# Tuning a nanobody against a YlbF family regulator

Target, a YlbF family regulator from Planctomycetota: MEDIIADARALGKKIAANPRTKSFMAAARAVAEDRDAQNILKAYQDQVMAIRQLEATGKPIEPSEKRKLVDCEAAVAGNGKLKEMMKAQADYLEMMHHINNAIDEASQSGAS

Starting nanobody: EVQLLESGGGEVQPGGSLRLSCAASGFVFEIFSMSWYRQAPGKQREWVSTITISGSTSYAESVKGRFTISRDNAKNTLYLQMSSLRAEDTAVYYCAKASFLFGRSGEEGVDYWGQGTLVTVKP

Predicted starting complex, target first:
Amino acid sequence: MEDIIADARALGKKIAANPRTKSFMAAARAVAEDRDAQNILKAYQDQVMAIRQLEATGKPIEPSEKRKLVDCEAAVAGNGKLKEMMKAQADYLEMMHHINNAIDEASQSGAS
Amino acid sequence: EVQLLESGGGEVQPGGSLRLSCAASGFVFEIFSMSWYRQAPGKQREWVSTITISGSTSYAESVKGRFTISRDNAKNTLYLQMSSLRAEDTAVYYCAKASFLFGRSGEEGVDYWGQGTLVTVKP
Repeated sequence: MEDIIADARALGKKIAANPRTKSFMAAARAVAEDRDAQNILKAYQDQVMAIRQLEATGKPIEPSEKRKLVDCEAAVAGNGKLKEMMKAQADYLEMMHHINNAIDEASQSGAS
Repeated sequence: EVQLLESGGGEVQPGGSLRLSCAASGFVFEIFSMSWYRQAPGKQREWVSTITISGSTSYAESVKGRFTISRDNAKNTLYLQMSSLRAEDTAVYYCAKASFLFGRSGEEGVDYWGQGTLVTVKP
């Protein structure tokens, strides 16, 4: 167990040093320092959560709620700092997906 | 309302080619990563390919070199060009819209699924 955890920490340090991680963190800081970007992001997050709550309760989602979500998405697309953060996050998550797949393949191949 | 409508499936001979399309509506297509998944009868759904909002692409090892994912943001359309098709590629293919806002990835990061389009590669 202890050697597996040590390897996981070593991997974590390599992930943290990767340009995709650094670009995502830099883009996230730029958003955190920009009041307009923060407001747009919060409005988008709030609307996503509102729709998920309606779905969880089985209620129909009104056309106005769907339109509001699209308006929030358009505001995100029109904000340069948010757009850069979304691009950097997508690249970061793609890297994590590949890493997870490599781990799954190695552990499953060894088991079979 | 989010809609993902796949098309282009059908029957092909081994070694054949198909191009799948996914028409997207009800969301701002350009700010989301998009993926293809597939599910063979009696098997778990598996990831096939992803294209990010920056245009970076990735592929499952089983399809690398044979499939090409692309997107046209002006037409709100996702594509999968499939070539050198094999019997093991037989499956229902699903278009998937990712949600990266909550830090989820892989299948758990999928917000919406299309209805699927069947691809059958004859023996």

Numbering is sequential along each chain, and residues belong to the nanobody unless marked as the target's.

The site is helical. From CDR1, V28, I31 and F32 gather around target E73, while E30 pairs with target K83. From CDR2, I53 rests against target M86 and K87, and S54 hydrogen-bonds to target D91. CDR3 reaches target Y44 and L93.

All structures and binding effects here are a model's estimates, not measurements. Each mutant is compared with the parent, the best design so far.

## T52->I + Y112->I

Problem. What happens when isoleucine replaces hydroxyl-bearing residues in CDR2 and CDR3?

Solution. The predicted effect is negative, and the parent stays. T52 lay against target A90, and Y112 grazed target E55. The mutant cannot be placed reliably, so its contacts offer no explanation.

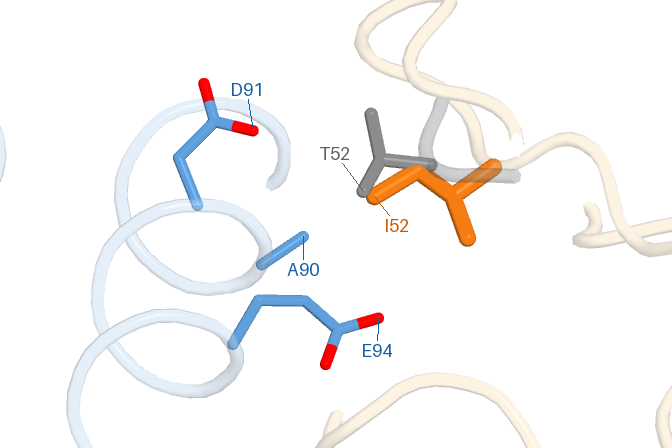
T52->I near target A90, D91 and E94, with the old side chain gray, the new one orange and target residues blue. Here and below, any dashes link polar atoms that lie close in one sampled model; some don't hold up in repeat predictions, and the text doesn't count them.

## E30->W + T57->K

Problem. How do a CDR1 tryptophan and a CDR2 lysine fare?

Solution. This poorer predicted binder is dropped. E30 formed a salt bridge with target K83, whereas T57 only brushed target E94. The new pose is uncertain, but tryptophan cannot preserve that charge pair, a plausible cost.

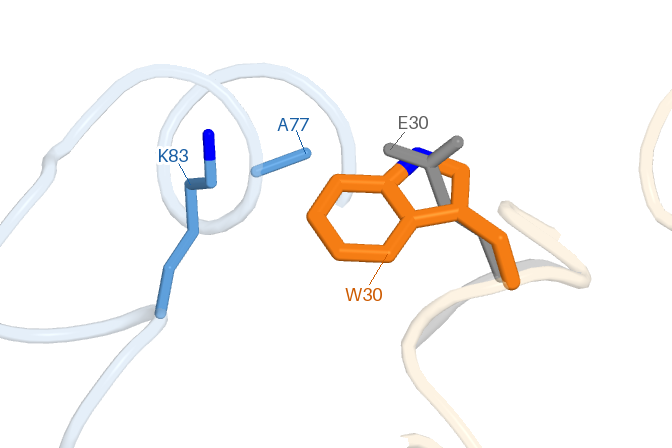
E30->W beside target A77 and K83.

## G26->V + I53->F + F102->D

Problem. What follows from changing all three loops?

Solution. The predicted effect is negative, so nothing is kept. I53 fitted against target M86 and K87, while G26 and F102 made only marginal contact. Phenylalanine may crowd position 53, though no dependable pose confirms this.

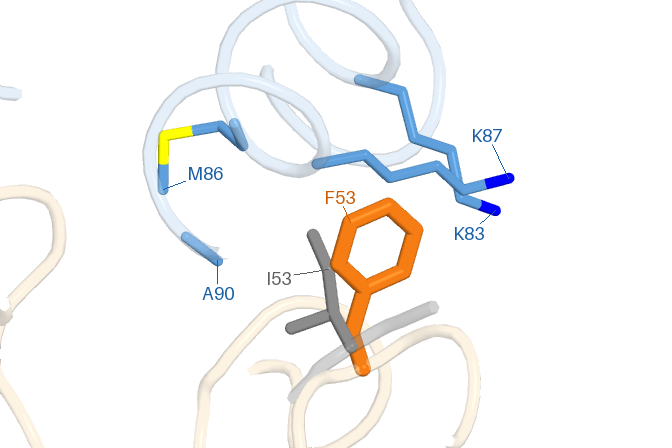
I53->F, laid onto the parent's pose, with target K83, M86, K87 and A90.

## R104->K

Problem. Does it matter which cation occupies this CDR3 position?

Solution. Predicted binding is about the same, and R104 stays. Both side chains merely skim target L93, so the swap presumably disturbs little.

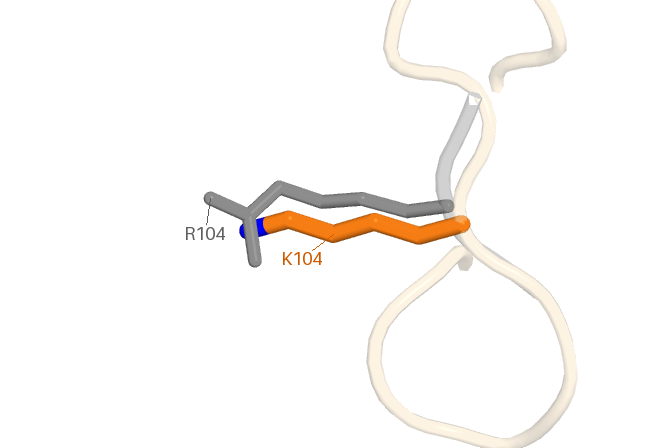
R104->K, with no target residue close enough to draw.

## F32->Y + S99->F + F100->Y

Problem. What do two added hydroxyls and a new ring do in CDR1 and CDR3?

Solution. The mutant is a better predicted binder and becomes the parent. Y32 retains the packing against target E73 and adds hydrogen bonds to target Y44 and E73. F99 leans on target R52, which serine hardly reached. Y100 exchanges contact with target L93 for a hydrogen bond to target Q45. Together these seem to outweigh a new like-charge approach between D111 and target E55.

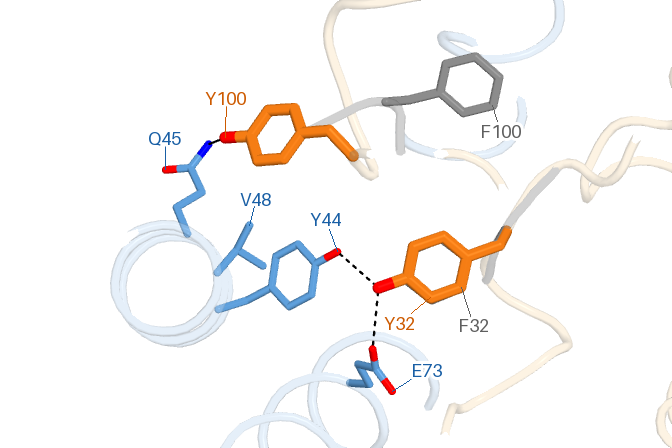
F100->Y + F32->Y with target Y44, Q45, V48 and E73, the old binder laid onto the new pose.

## V28->H + S54->R

Problem. How do larger polar residues fare in CDR1 and CDR2?

Solution. The predicted effect is strongly negative, and both are discarded. V28 met target E73 through packing and a backbone hydrogen bond. S54 touched target K87 and hydrogen-bonded to target D91. No trustworthy pose emerges; either position may lack room.

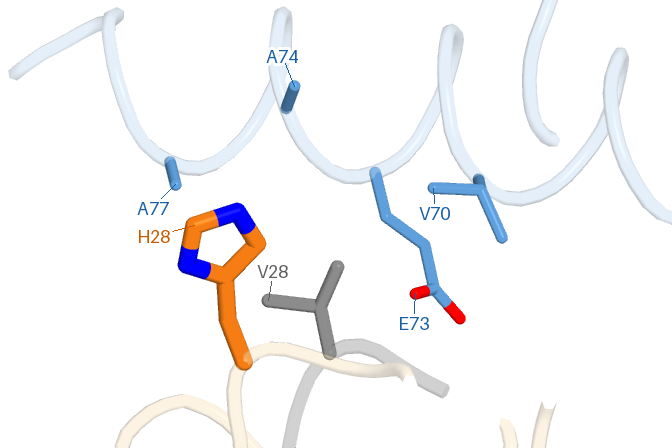
V28->H among target V70, E73, A74 and A77.

## I53->H

Problem. What does an imidazole do at this CDR2 position?

Solution. It gives a poorer predicted binder, so I53 stays. The mutant's placement is unclear, but a polar ring probably suits target M86 and the aliphatic stem of target K87 less well than isoleucine does.

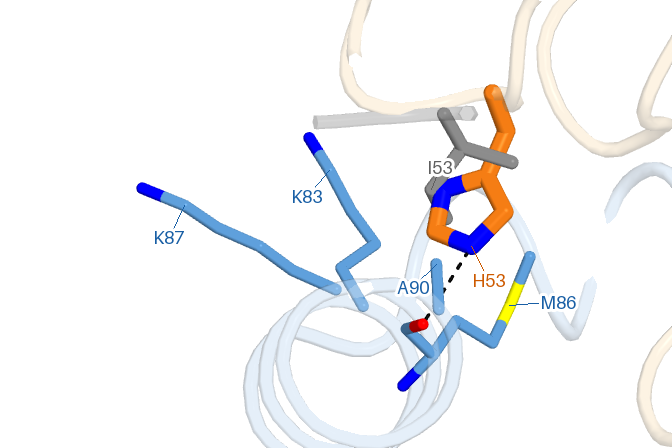
I53->H near target K83, M86, K87 and A90.

## V28->R + S54->Y

Problem. What if positions 28 and 54 take arginine and tyrosine?

Solution. The result is a far poorer predicted binder, and the parent stands. With no reliable pose, the fate of the contacts to target E73 and D91 is unknown. Both residues again grow, consistent with crowding at one or both.

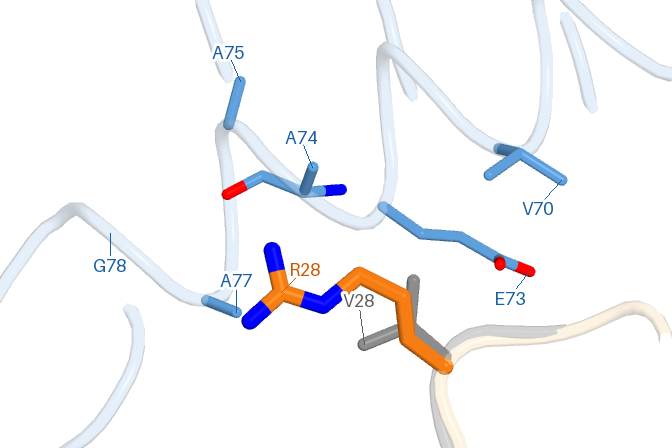
V28->R, laid onto the parent's pose, near target V70, E73, A74 and A77.

## F99->S + F102->S

Problem. What happens when two CDR3 rings shrink to serine?

Solution. The predicted effect is roughly neutral, and the parent is retained. S99 replaces packing against target R52 with a hydrogen bond, while S102 gives up only a faint contact with target Q45. L101 now meets target Q45, and D111 no longer sits close to target E55. Gains and losses may cancel.

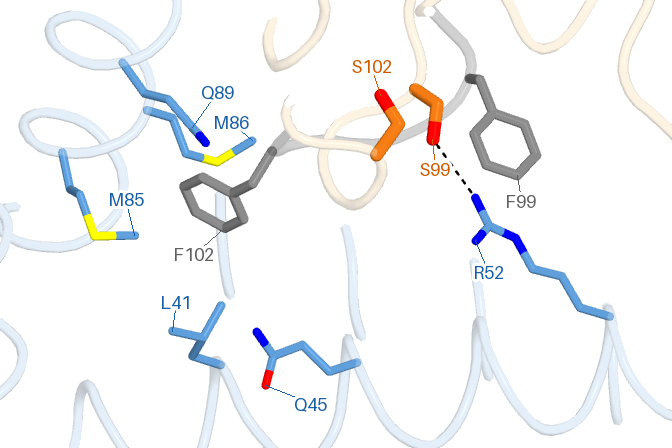
F99->S + F102->S with target L41, Q45, R52 and M86.

## S54->D + F102->H + G103->Y

Problem. How does a CDR2 acid combine with histidine and tyrosine in CDR3?

Solution. A strongly negative predicted effect rules the combination out. S54 hydrogen-bonded to target D91, F102 grazed target Q45, and G103 had no lasting contact. Aspartate might repel target D91, but simultaneous changes and an unresolved pose leave the cause open.

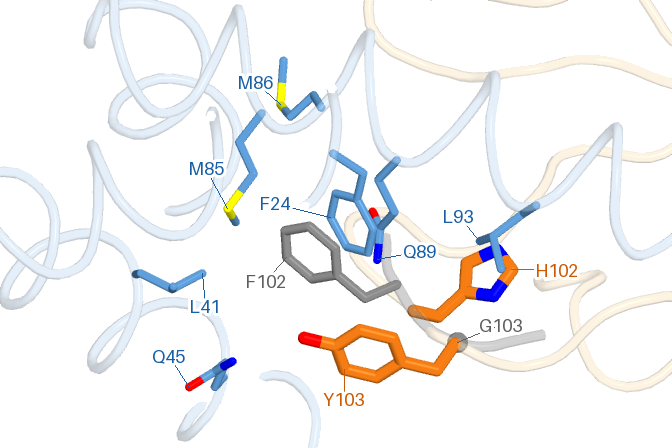
G103->Y + F102->H near target L41, Q45, M86, Q89 and L93.

## S58->N

Problem. What comes of exchanging a CDR2 hydroxyl for an amide?

Solution. The predicted effect is positive, and N58 is carried forward. Both residues hydrogen-bond to target E94, so the contacts do not explain the gain. The longer amide may reach the carboxylate more comfortably.

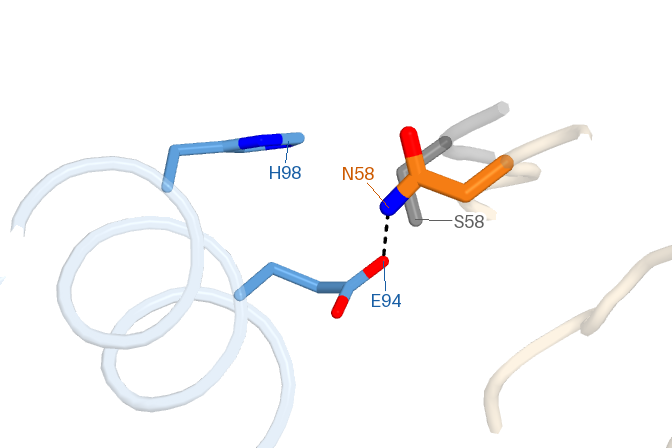
S58->N beside target E94 and H98.

## Y32->H + S105->G + V110->P

Problem. How does a smaller CDR1 ring fare alongside altered CDR3 flexibility?

Solution. This better predicted binder becomes the parent. H32 keeps the hydrogen bond to target E73, though not tyrosine's packing there or its bond to target Y44. Positions 105 and 110 make no steady contact before or after. However, F99 gains packing against target I51 and L69, and Y100 against target Y44, suggesting that CDR3 settles differently.

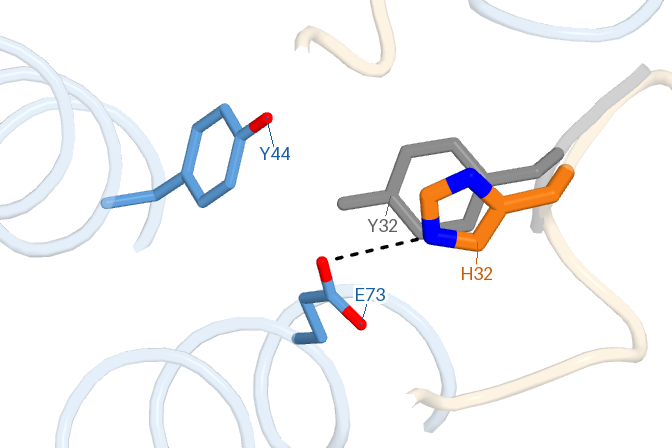
Y32->H with target Y44 and E73.

## I31->Y + L101->N

Problem. What if aliphatic residues in CDR1 and CDR3 become more polar?

Solution. The predicted effect is sharply negative, and neither change survives. I31 nestled among target E73, V76, A77 and M86. L101 packed against target Y44 and M86, with a backbone hydrogen bond to the former. The mutant has no credible placement, plausibly because this largely hydrophobic fit is disrupted.

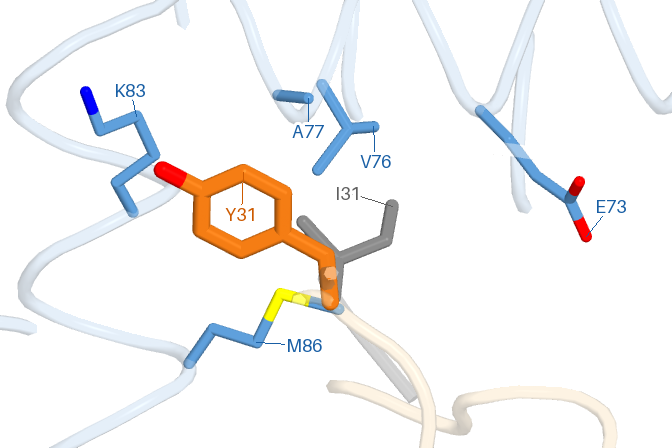
I31->Y among target E73, V76, A77, K83 and M86.

## G55->D + E107->S

Problem. What happens when CDR2 gains an acid and CDR3 loses one?

Solution. The pair makes a better predicted binder and is kept. Neither position steadily touches the target in either design, and I31 loses its packing against target M86. The contacts leave this gain unexplained.

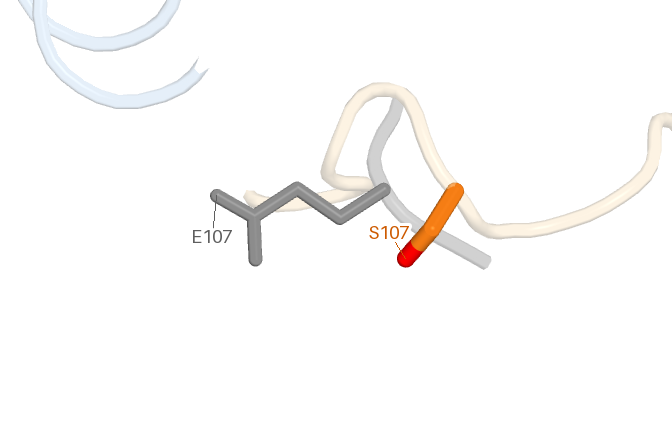
E107->S, the old binder laid onto the new pose, with no target residue close enough to draw.

## A98->R + F99->K

Problem. What do adjacent positive charges do in CDR3?

Solution. Their predicted effect is positive, and both join the parent. F99 lay against target V48, I51 and L69; K99 instead forms a salt bridge with target E55. Y100 trades packing against target Y44 for target R52, and L101 gains target V76. R98, like alanine, makes no stable contact. Charge pairing probably helps, although its contribution is not isolated.

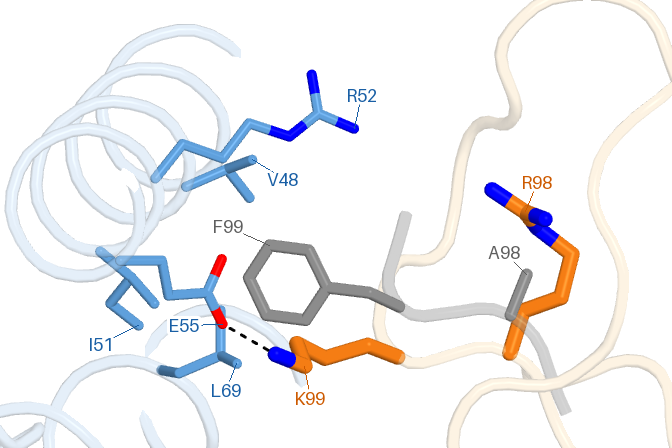
F99->K + A98->R with target V48, I51, R52, E55 and L69.

## F27->M + I31->T + I53->V

Problem. How do smaller side chains fare in CDR1 and CDR2?

Solution. The mutant is a far poorer predicted binder and is set aside. M27 loses light contacts with target V70 and E73. T31 keeps target A77 and gains target M86, but releases target E73 and V76. V53 holds target K87 but loses target M86.

Elsewhere, V28's backbone bond and H32's packing at target E73 disappear, as does T52's contact with target A90. New contacts from F102 and G103 to target Q89 apparently cannot compensate.

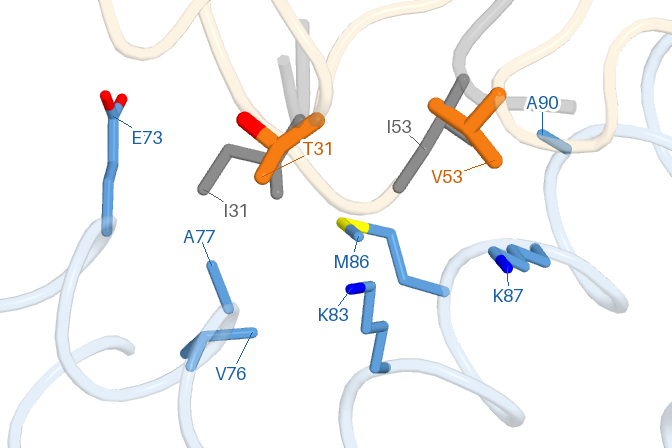
I31->T + I53->V with target E73, V76, A77, M86 and K87.

## The final design and what the target wants

The best design is the parent formed by A98->R + F99->K, a far better predicted binder than the start, with a confidently modelled interface. Altogether it carries F32->H + G55->D + S58->N + A98->R + S99->K + F100->Y + S105->G + E107->S + V110->P.

Final sequence: EVQLLESGGGEVQPGGSLRLSCAASGFVFEIHSMSWYRQAPGKQREWVSTITISDSTNYAESVKGRFTISRDNAKNTLYLQMSSLRAEDTAVYYCAKRKYLFGRGGSEGPDYWGQGTLVTVKP

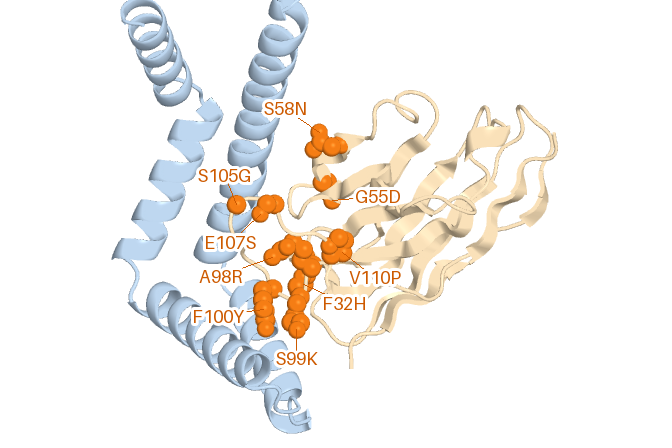
The final complex, with the target pale blue, the binder pale orange and side chains that differ from the start as orange spheres.

The predictions favor a CDR1 fitted around target E73, with compact hydrophobic residues at 28 and 31 and a hydrogen-bonding ring at 32, plus an acid at 30 for target K83. In CDR2 they favor isoleucine at 53 against target M86 and K87, and small hydroxyl residues at 54 and 56 for target D91. Asparagine is preferred to serine at 58, although it is not among the final contacts.

In CDR3, the favored design offers a cation at 99 to target E55 and an aromatic ring at 100 to target V48, R52 and L69. Hydrophobic residues at 101 and 102 cover target Y44 and M86.

The predictions argue against histidine at 53. Less certainly, because these changes came in combinations, they also disfavor bulk at 28 or 54, an acid facing target D91, loss of the charge at 30, and polar replacements at 31 or 101.